Researcher: The target is the Holliday junction resolvase RecU from Mycoplasmopsis pullorum.

Target sequence: MKNKGMLFEKLINQTIDWLEKNKIAYIQKLNLPIKFSGTESDIKGNLWLKNVKVTHKSTVDYIGCYRGQFIAFEAKSTKSDRLEKSNIKTNQIEYLTKVNACGGLAFYLIYFEKYDQILCTPVDWILFLLKNENSLNIVNIVKNSLSVDILFPGILNLDKTLKFWN

Starting minibinder: GIPPDERNAWFDAFIERHGFDLDDLADPDELAKLLDRLGITDPDQAALTAMRIRHLRYKRAAETSDDPVLRLVFQ

Backbone model:
């Protein structure tokens, strides 16, 4: 069996492509921020980067425009009934909280592999659970999450889910 | 392209028309027959179709389950 996390990434990519083609949303997956001191070309014309340093990410992996509204989210997956608190990075949740405070759509897409279930969870609910619970367990996460349907042949029905967003 | 609200209805009709039962699709041989009838040869698309089928089987099981966690997860 293929890695389910890789399948989830594929599912999101196909969803983003579909949303763009249908003019519903334009969503970008952000690149890893790097710094480098120079470049070097080899004899074949390939460009090589010198002294590459990964800088800290200040945003989430996915940002864009959904039906005229700013959208930002992070995708997480887990093999168990819980999402480890360490998987929620401080810079991600700070970014999403600021987006939410400005009226944007800020959430986590959480794939629970055990059930093949995908939940769209507002950042405010993740913050509440981080403060008030010992773990991010599915039974608590689901209480303020929206289920995201999978459409044949492999697209998330994210548009339907976000239309129910308050 | 098929509209998103019709994609799942089309899939459900296809399964019924071709004599597939959602419960039987847990069997890899039955799933392989379905994928062949759908014309799905790409391994990634086959895996995504399987993911959707497992999701549907869990959702159906949750409707009649005595397990309160399973019922809650698919509400």
């Amino acid at each position: 069996m293929k890695n389910k996390g890789m399948l989830f990434e594929k599912l999101i990519n196909q969803t983003i492509d579909w949303l763009e083609k249908n003019k519903i949303a334009y969503i970008q997956k952000l690149n890893l921020p790097i710094k480098f001191s120079g470049t070097e070309s080899d004899i074949k014309g390939n460009l090589w980067l010198k002294n590459v340093k990964v800088t800290h990410k200040s945003t989430v992996d996915y940002i864009g425009c959904y039906r005229g509204q700013f959208i930002a989210f992070e995708a997480k997956s887990t093999k168990s009934d819980r999402l480890e608190k360490s998987n929620i990075k401080t810079n991600q949740i700070e970014y999403l909280t600021k987006v939410n405070a400005c009226g944007g759509l800020a959430f986590y897409l959480i794939y629970f592999e055990k059930y093949d279930q995908i939940l769209c969870t507002p950042v405010d609910w993740i913050l509440f659970l981080l403060k008030n619970e010992n773990s991010l367990n599915i039974v608590n996460i689901v209480k303020n999450s929206l289920s995201v349907d999978i459409l044949f042949p492999g697209i998330l029905n994210l548009d339907k889910t976000l239309k129910f967003w308050n | 392209g098929i509209p998103p609200d019709e994609r799942n209805a089309w899939f459900d009709a296809f399964i019924e028309r071709h004599g597939f039962d959602l419960d039987d699709l847990a069997d890899p041989d039955e799933l392989a027959k379905l994928l062949d009838r759908l014309g799905i040869t790409d391994p990634d698309q086959a895996a995504l179709t399987a993911m959707r089928i497992r999701h549907l089987r869990y959702k159906r099981a949750a409707e009649t389950s005595d397990d309160p966690v399973l019922r809650l997860v698919f509400q």

Modeller: All structures and outcomes here are computed predictions, untested by experiment.

Researcher: Is p.Asp44Tyr in the binder favourable or unfavourable for binding?

Modeller: Unfavourable, by prediction, so the starting design remains the parent, our best so far. Either side chain in helix 4 rests against target Lys10, but tyrosine lacks the negative charge that probably suits that lysine.

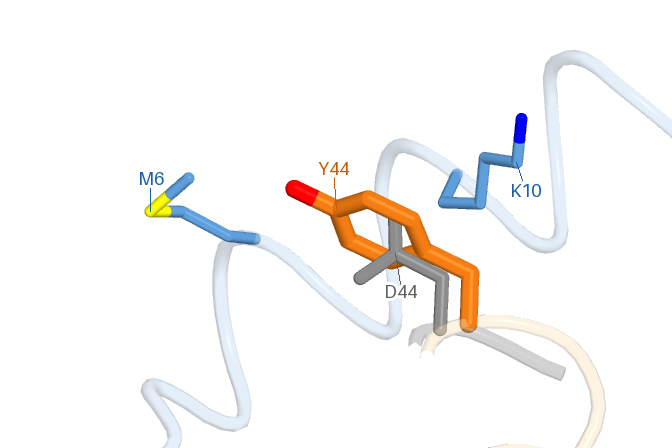
p.Asp44Tyr, with the old side chain gray, the new one orange, and target Met6 and Lys10 blue. These views use one predicted model apiece and draw its polar contacts as dashes; the text goes by what most predictions agree on, which may be fewer bonds.

Researcher: How would p.Phe11Tyr, p.Leu38Met and p.Ala47Pro together change the interaction?

Modeller: They are predicted to weaken it. Tyr11 still meets target Phe152, but Met38 only grazes it and binder Trp10 loses it. Pro47 keeps the contact with target Leu7, though proline may strain helix 4. This design cannot single out a cause.

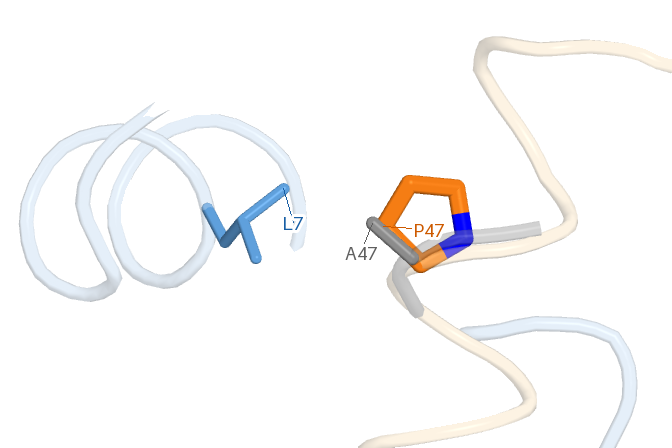
p.Ala47Pro beside target Leu7.

Researcher: Would a p.Ala47Gly variant lose grip on the target?

Modeller: No, its predicted grip tightens, and it becomes the parent. Alanine sits against target Leu7, whereas glycine only brushes target Met1 and Leu7. Removing the methyl may let helix 4 settle better, but the contacts alone don't explain the gain.

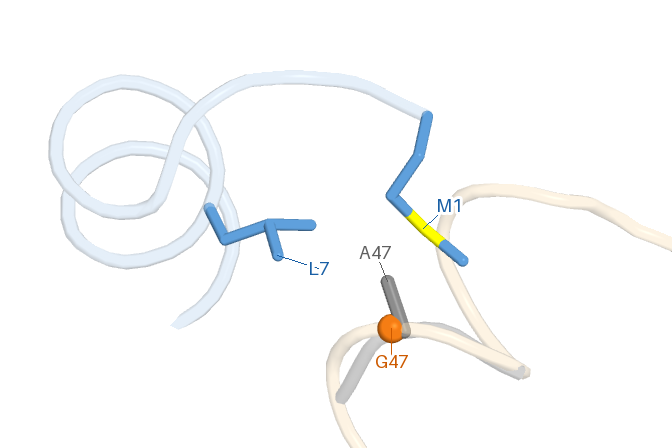
p.Ala47Gly with target Met1 and Leu7.

Researcher: With p.Pro4Leu, p.Phe11Trp and p.Phe74Met, would you call the binder stronger or weaker?

Modeller: Neither; predicted binding is comparable, so the parent stays. In helix 1, Leu4 adds target Ile155 and Trp11 keeps target Phe152. In helix 5, Met74 retains target Gln117 but loses Tyr115. Gains and losses may cancel.

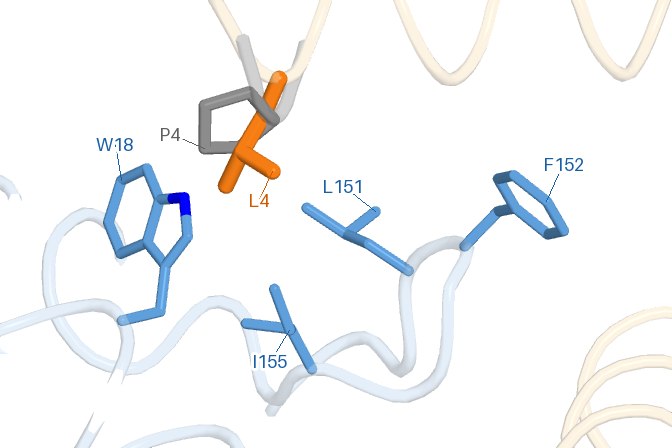
p.Pro4Leu with target Trp18, Leu151, Phe152 and Ile155.

Researcher: Is p.Pro4Ile alone favourable or unfavourable?

Modeller: It looks neutral in the prediction and isn't kept. Isoleucine adds target Ile155 to proline's partners, Trp18 and Leu151. However, binder Trp10 and Leu38 come off target Phe152, perhaps offsetting that hydrophobic contact.

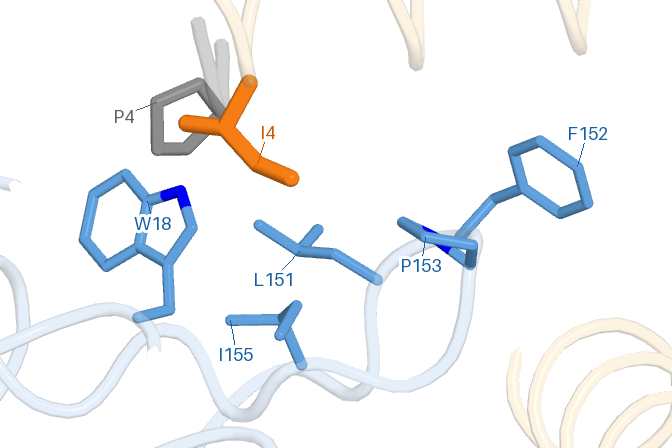
p.Pro4Ile with target Trp18, Leu151 and Ile155.

Researcher: How would p.Asp21Arg change the interaction?

Modeller: The model suggests no change, so the parent stands. Neither residue in this binder loop touches the target consistently, which may be why reversing the charge is tolerated.

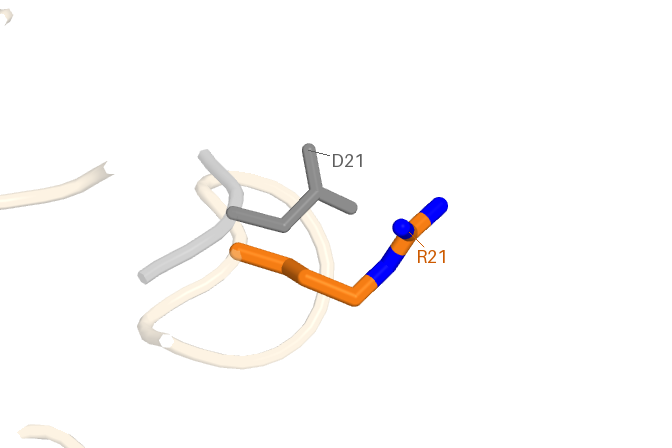
p.Asp21Arg, with no target residue near enough to draw.

Researcher: Would a design with p.Asp44Ser, p.Arg52Lys and p.Arg54Lys lose grip?

Modeller: Yes, its modelled grip loosens greatly. Along helix 4, Ser44 loses a salt bridge to target Lys2, and Lys54 loses one to target Asp116. Lys52 gains one with target Asp149 but gives up target Leu151 and Phe152. The lost charge pairs are plausible causes, though no substitution is isolated.

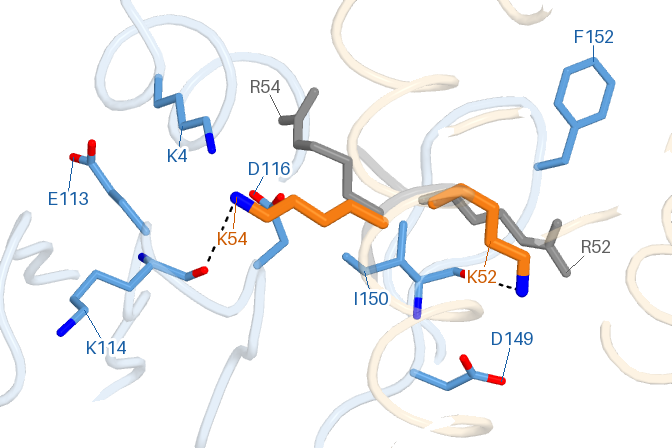
p.Arg52Lys and p.Arg54Lys with target Lys4, Lys114, Asp116, Asp149, Ile150 and Phe152.

Researcher: Would p.Ile40Met, p.Gly47Met and p.Leu70Trp make a stronger or weaker binder?

Modeller: Far weaker, as computed. In the parent, loop residue Ile40 meets target Phe152, Gly47 skims target Leu7, and Leu70 in helix 5 leans on target Tyr115. The variant cannot be placed reliably on the target, so crowding by the new side chains is only a guess.

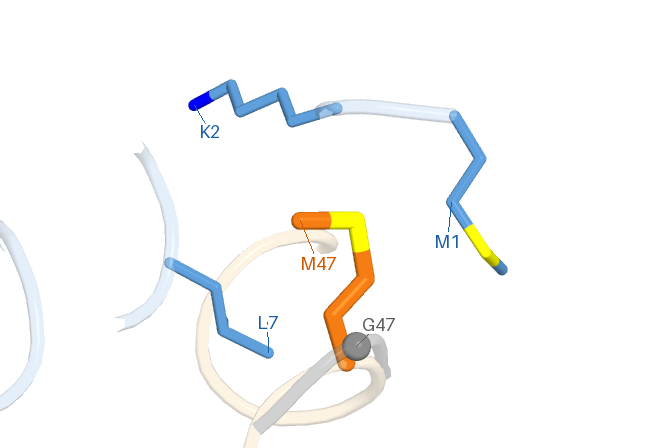
p.Gly47Met with target Met1, Lys2 and Leu7.

Researcher: Is p.Asn8Gly favourable or unfavourable?

Modeller: Strongly unfavourable, the model predicts. Asn8 hydrogen-bonds to the backbone of target Phe152 and lies against target Leu151. Glycine loses that bond and hardly reaches the leucine, probably depriving helix 1 of an anchor.

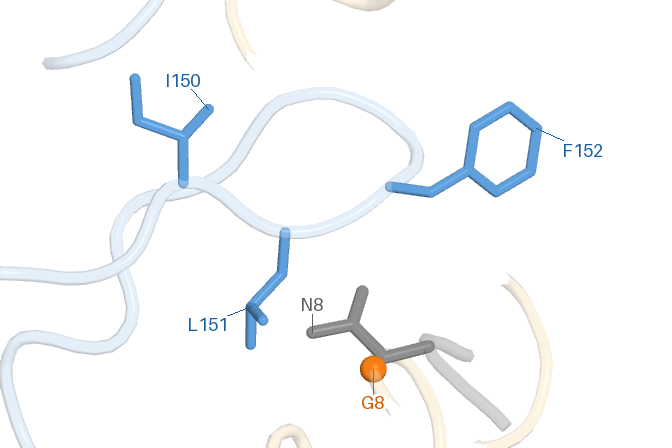
p.Asn8Gly with target Ile150, Leu151 and Phe152.

Researcher: How would p.Phe11Tyr by itself change the interaction?

Modeller: It is expected to weaken it. Either ring contacts target Phe152, but with tyrosine, binder Trp10 and Leu38 no longer do. Since the larger tryptophan appears here in a neutral combination, I suspect the polar hydroxyl disturbs this hydrophobic cluster more than size does.

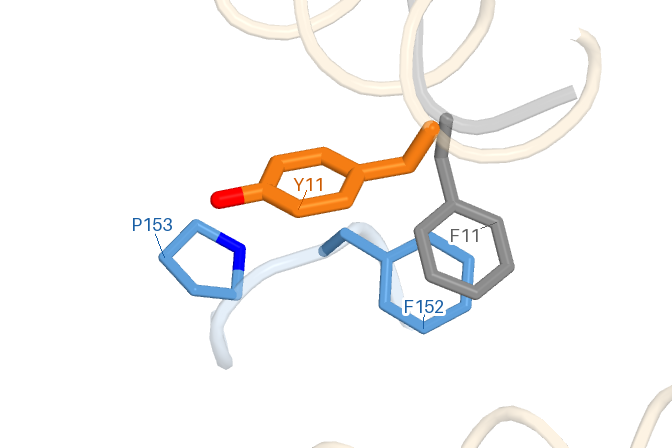
p.Phe11Tyr with target Phe152 and Pro153.

Researcher: Would the binder lose grip with p.Gln45Tyr, p.Met51Tyr and p.Phe74Trp?

Modeller: Yes, its predicted grip loosens sharply. In the parent, Gln45 makes only glancing contact, Met51 nestles among target Leu7, Tyr111 and Ile150, and Phe74 meets target Tyr115 and Gln117. A rigid ring may not fit where flexible methionine does, but there is no trustworthy bound arrangement, and any of the three could be responsible.

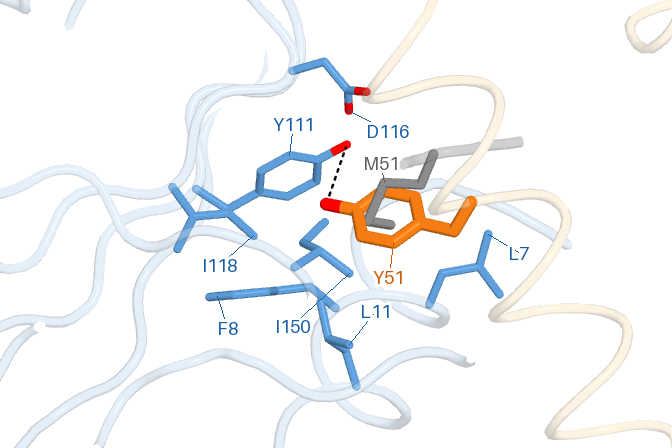
p.Met51Tyr with target Leu7, Phe8, Leu11, Tyr111 and Ile150.

Researcher: Does p.Arg7Trp give a stronger or weaker binder?

Modeller: Neither; it is computed to be comparable and isn't carried forward. Arg7 in helix 1 rests on target Pro153, while tryptophan merely grazes target Phe152, apparently burying little of its ring against the target.

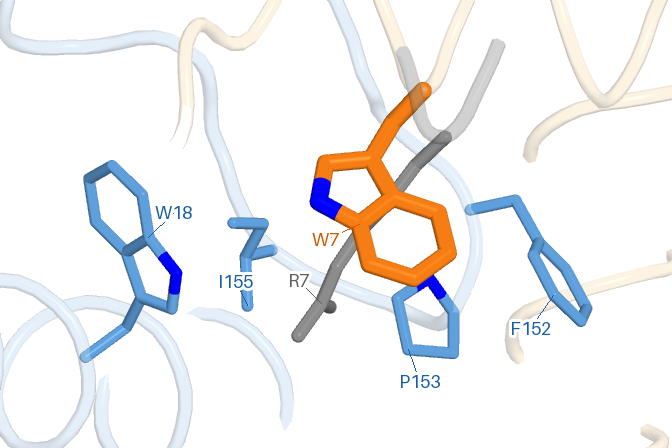
p.Arg7Trp with target Trp18, Phe152, Pro153 and Ile155.

Researcher: Is p.His55Ile favourable or unfavourable?

Modeller: Very unfavourable in the prediction. Isoleucine preserves this helix 4 position's packing with target Asp116 and Ile150, but cannot make histidine's hydrogen bond to the Asp116 backbone. That bond probably matters, as new polar contacts elsewhere don't compensate.

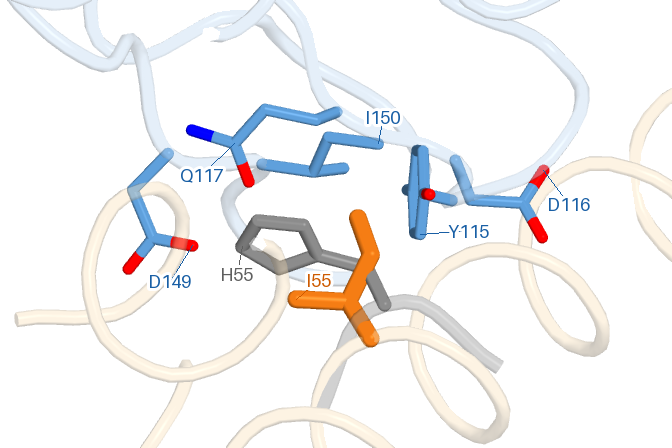
p.His55Ile with target Asp116, Asp149 and Ile150.

Researcher: How would p.Asp23Pro change the interaction?

Modeller: It would weaken it, according to the model. Neither residue has a lasting target contact, so direct contacts don't explain this. Proline might distort helix 2; elsewhere, binder Arg52 loses target Phe152.

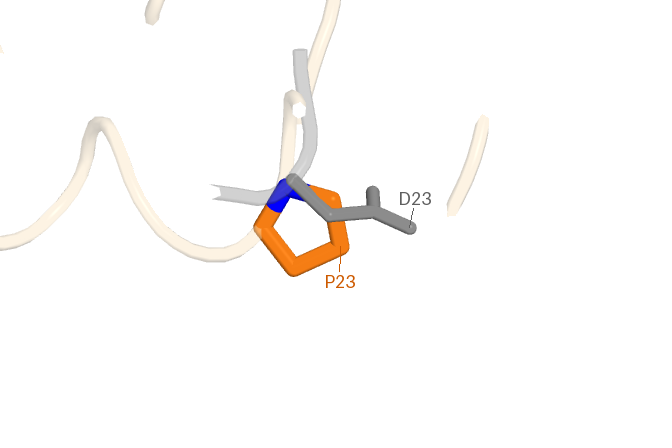
p.Asp23Pro, with no target residue close enough to show.

Researcher: Would a p.Arg52Ala variant lose grip?

Modeller: No, its predicted grip tightens greatly, making it the parent. Arginine hydrogen-bonds to the backbone of target Ile150 and lies across Ile150, Leu151 and Phe152; alanine keeps only the Ile150 packing. Meanwhile, binder Thr49 gains hydrogen bonds to the backbone of target Pro153, and binder Leu48 reaches target Lys10. A small side chain may let helix 4 seat better than long arginine or lysine allows.

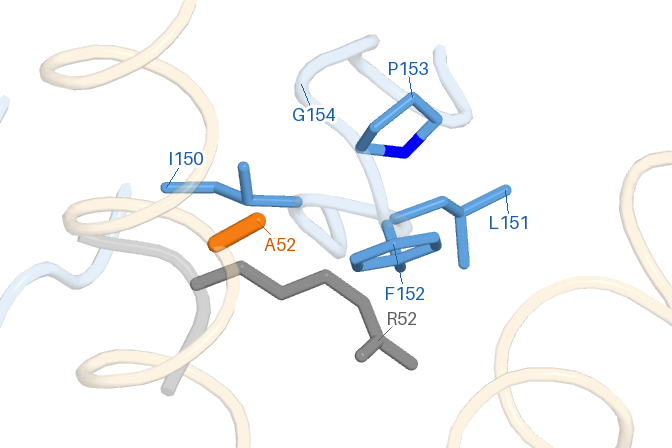
p.Arg52Ala beside the target loop from Ile150 to Gly154.

Researcher: Would adding p.Pro4Ile, p.Arg37Lys and p.Glu63Pro make it stronger or weaker?

Modeller: Stronger, by prediction, and all three are kept. In this parent Pro4 contacts only target Trp18, and Ile4 regains target Leu151. Binder positions 37, in helix 3, and 63, in a loop, have no stable target contact before or after. The extra packing may help, but p.Pro4Ile alone is neutral on the earlier parent, so the credit can't be assigned.

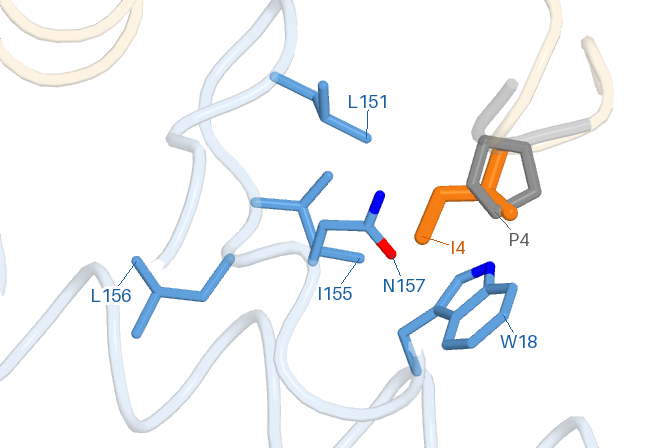
p.Pro4Ile with target Trp18, Leu151 and Ile155.

Researcher: Which design is best overall?

Modeller: That one, which is predicted to bind far better than the start. It carries p.Pro4Ile, p.Arg37Lys, p.Ala47Gly, p.Arg52Ala and p.Glu63Pro.

Final sequence: GIPIDERNAWFDAFIERHGFDLDDLADPDELAKLLDKLGITDPDQAGLTAMAIRHLRYKRAAPTSDDPVLRLVFQ

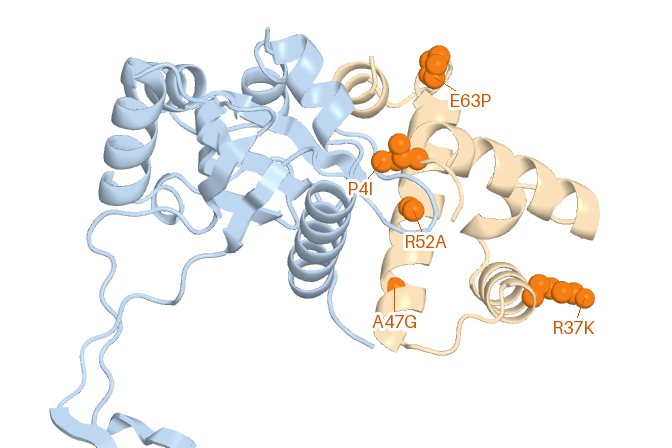
The final complex, with the target pale blue, the binder pale orange and the side chains that differ from the start as orange spheres.

Researcher: What does this target want from a binder?

Modeller: The predictions favour surrounding target Phe152 with hydrophobic side chains, here binder Trp10, Phe11 and Leu38, while binder Asn8, Thr49 and His55 hydrogen-bond to the backbone of the target's loops. They favour small residues at binder positions 47 and 52, with nonpolar Leu48 and Met51 covering target Leu7.

The best design also keeps binder Asp44 paired with target Lys2 and Lys10, binder Arg54 with target Asp116, and the hydrophobic face of helix 5 against target Tyr115, Ile138 and Val139, though of these only Asp44 is varied alone.

In the binder, the predictions argue against removing the hydrogen-bonding side chains at 8 and 55, placing tyrosine at 11 or 44, putting proline at 23, or enlarging several interface residues across helices 4 and 5 at once.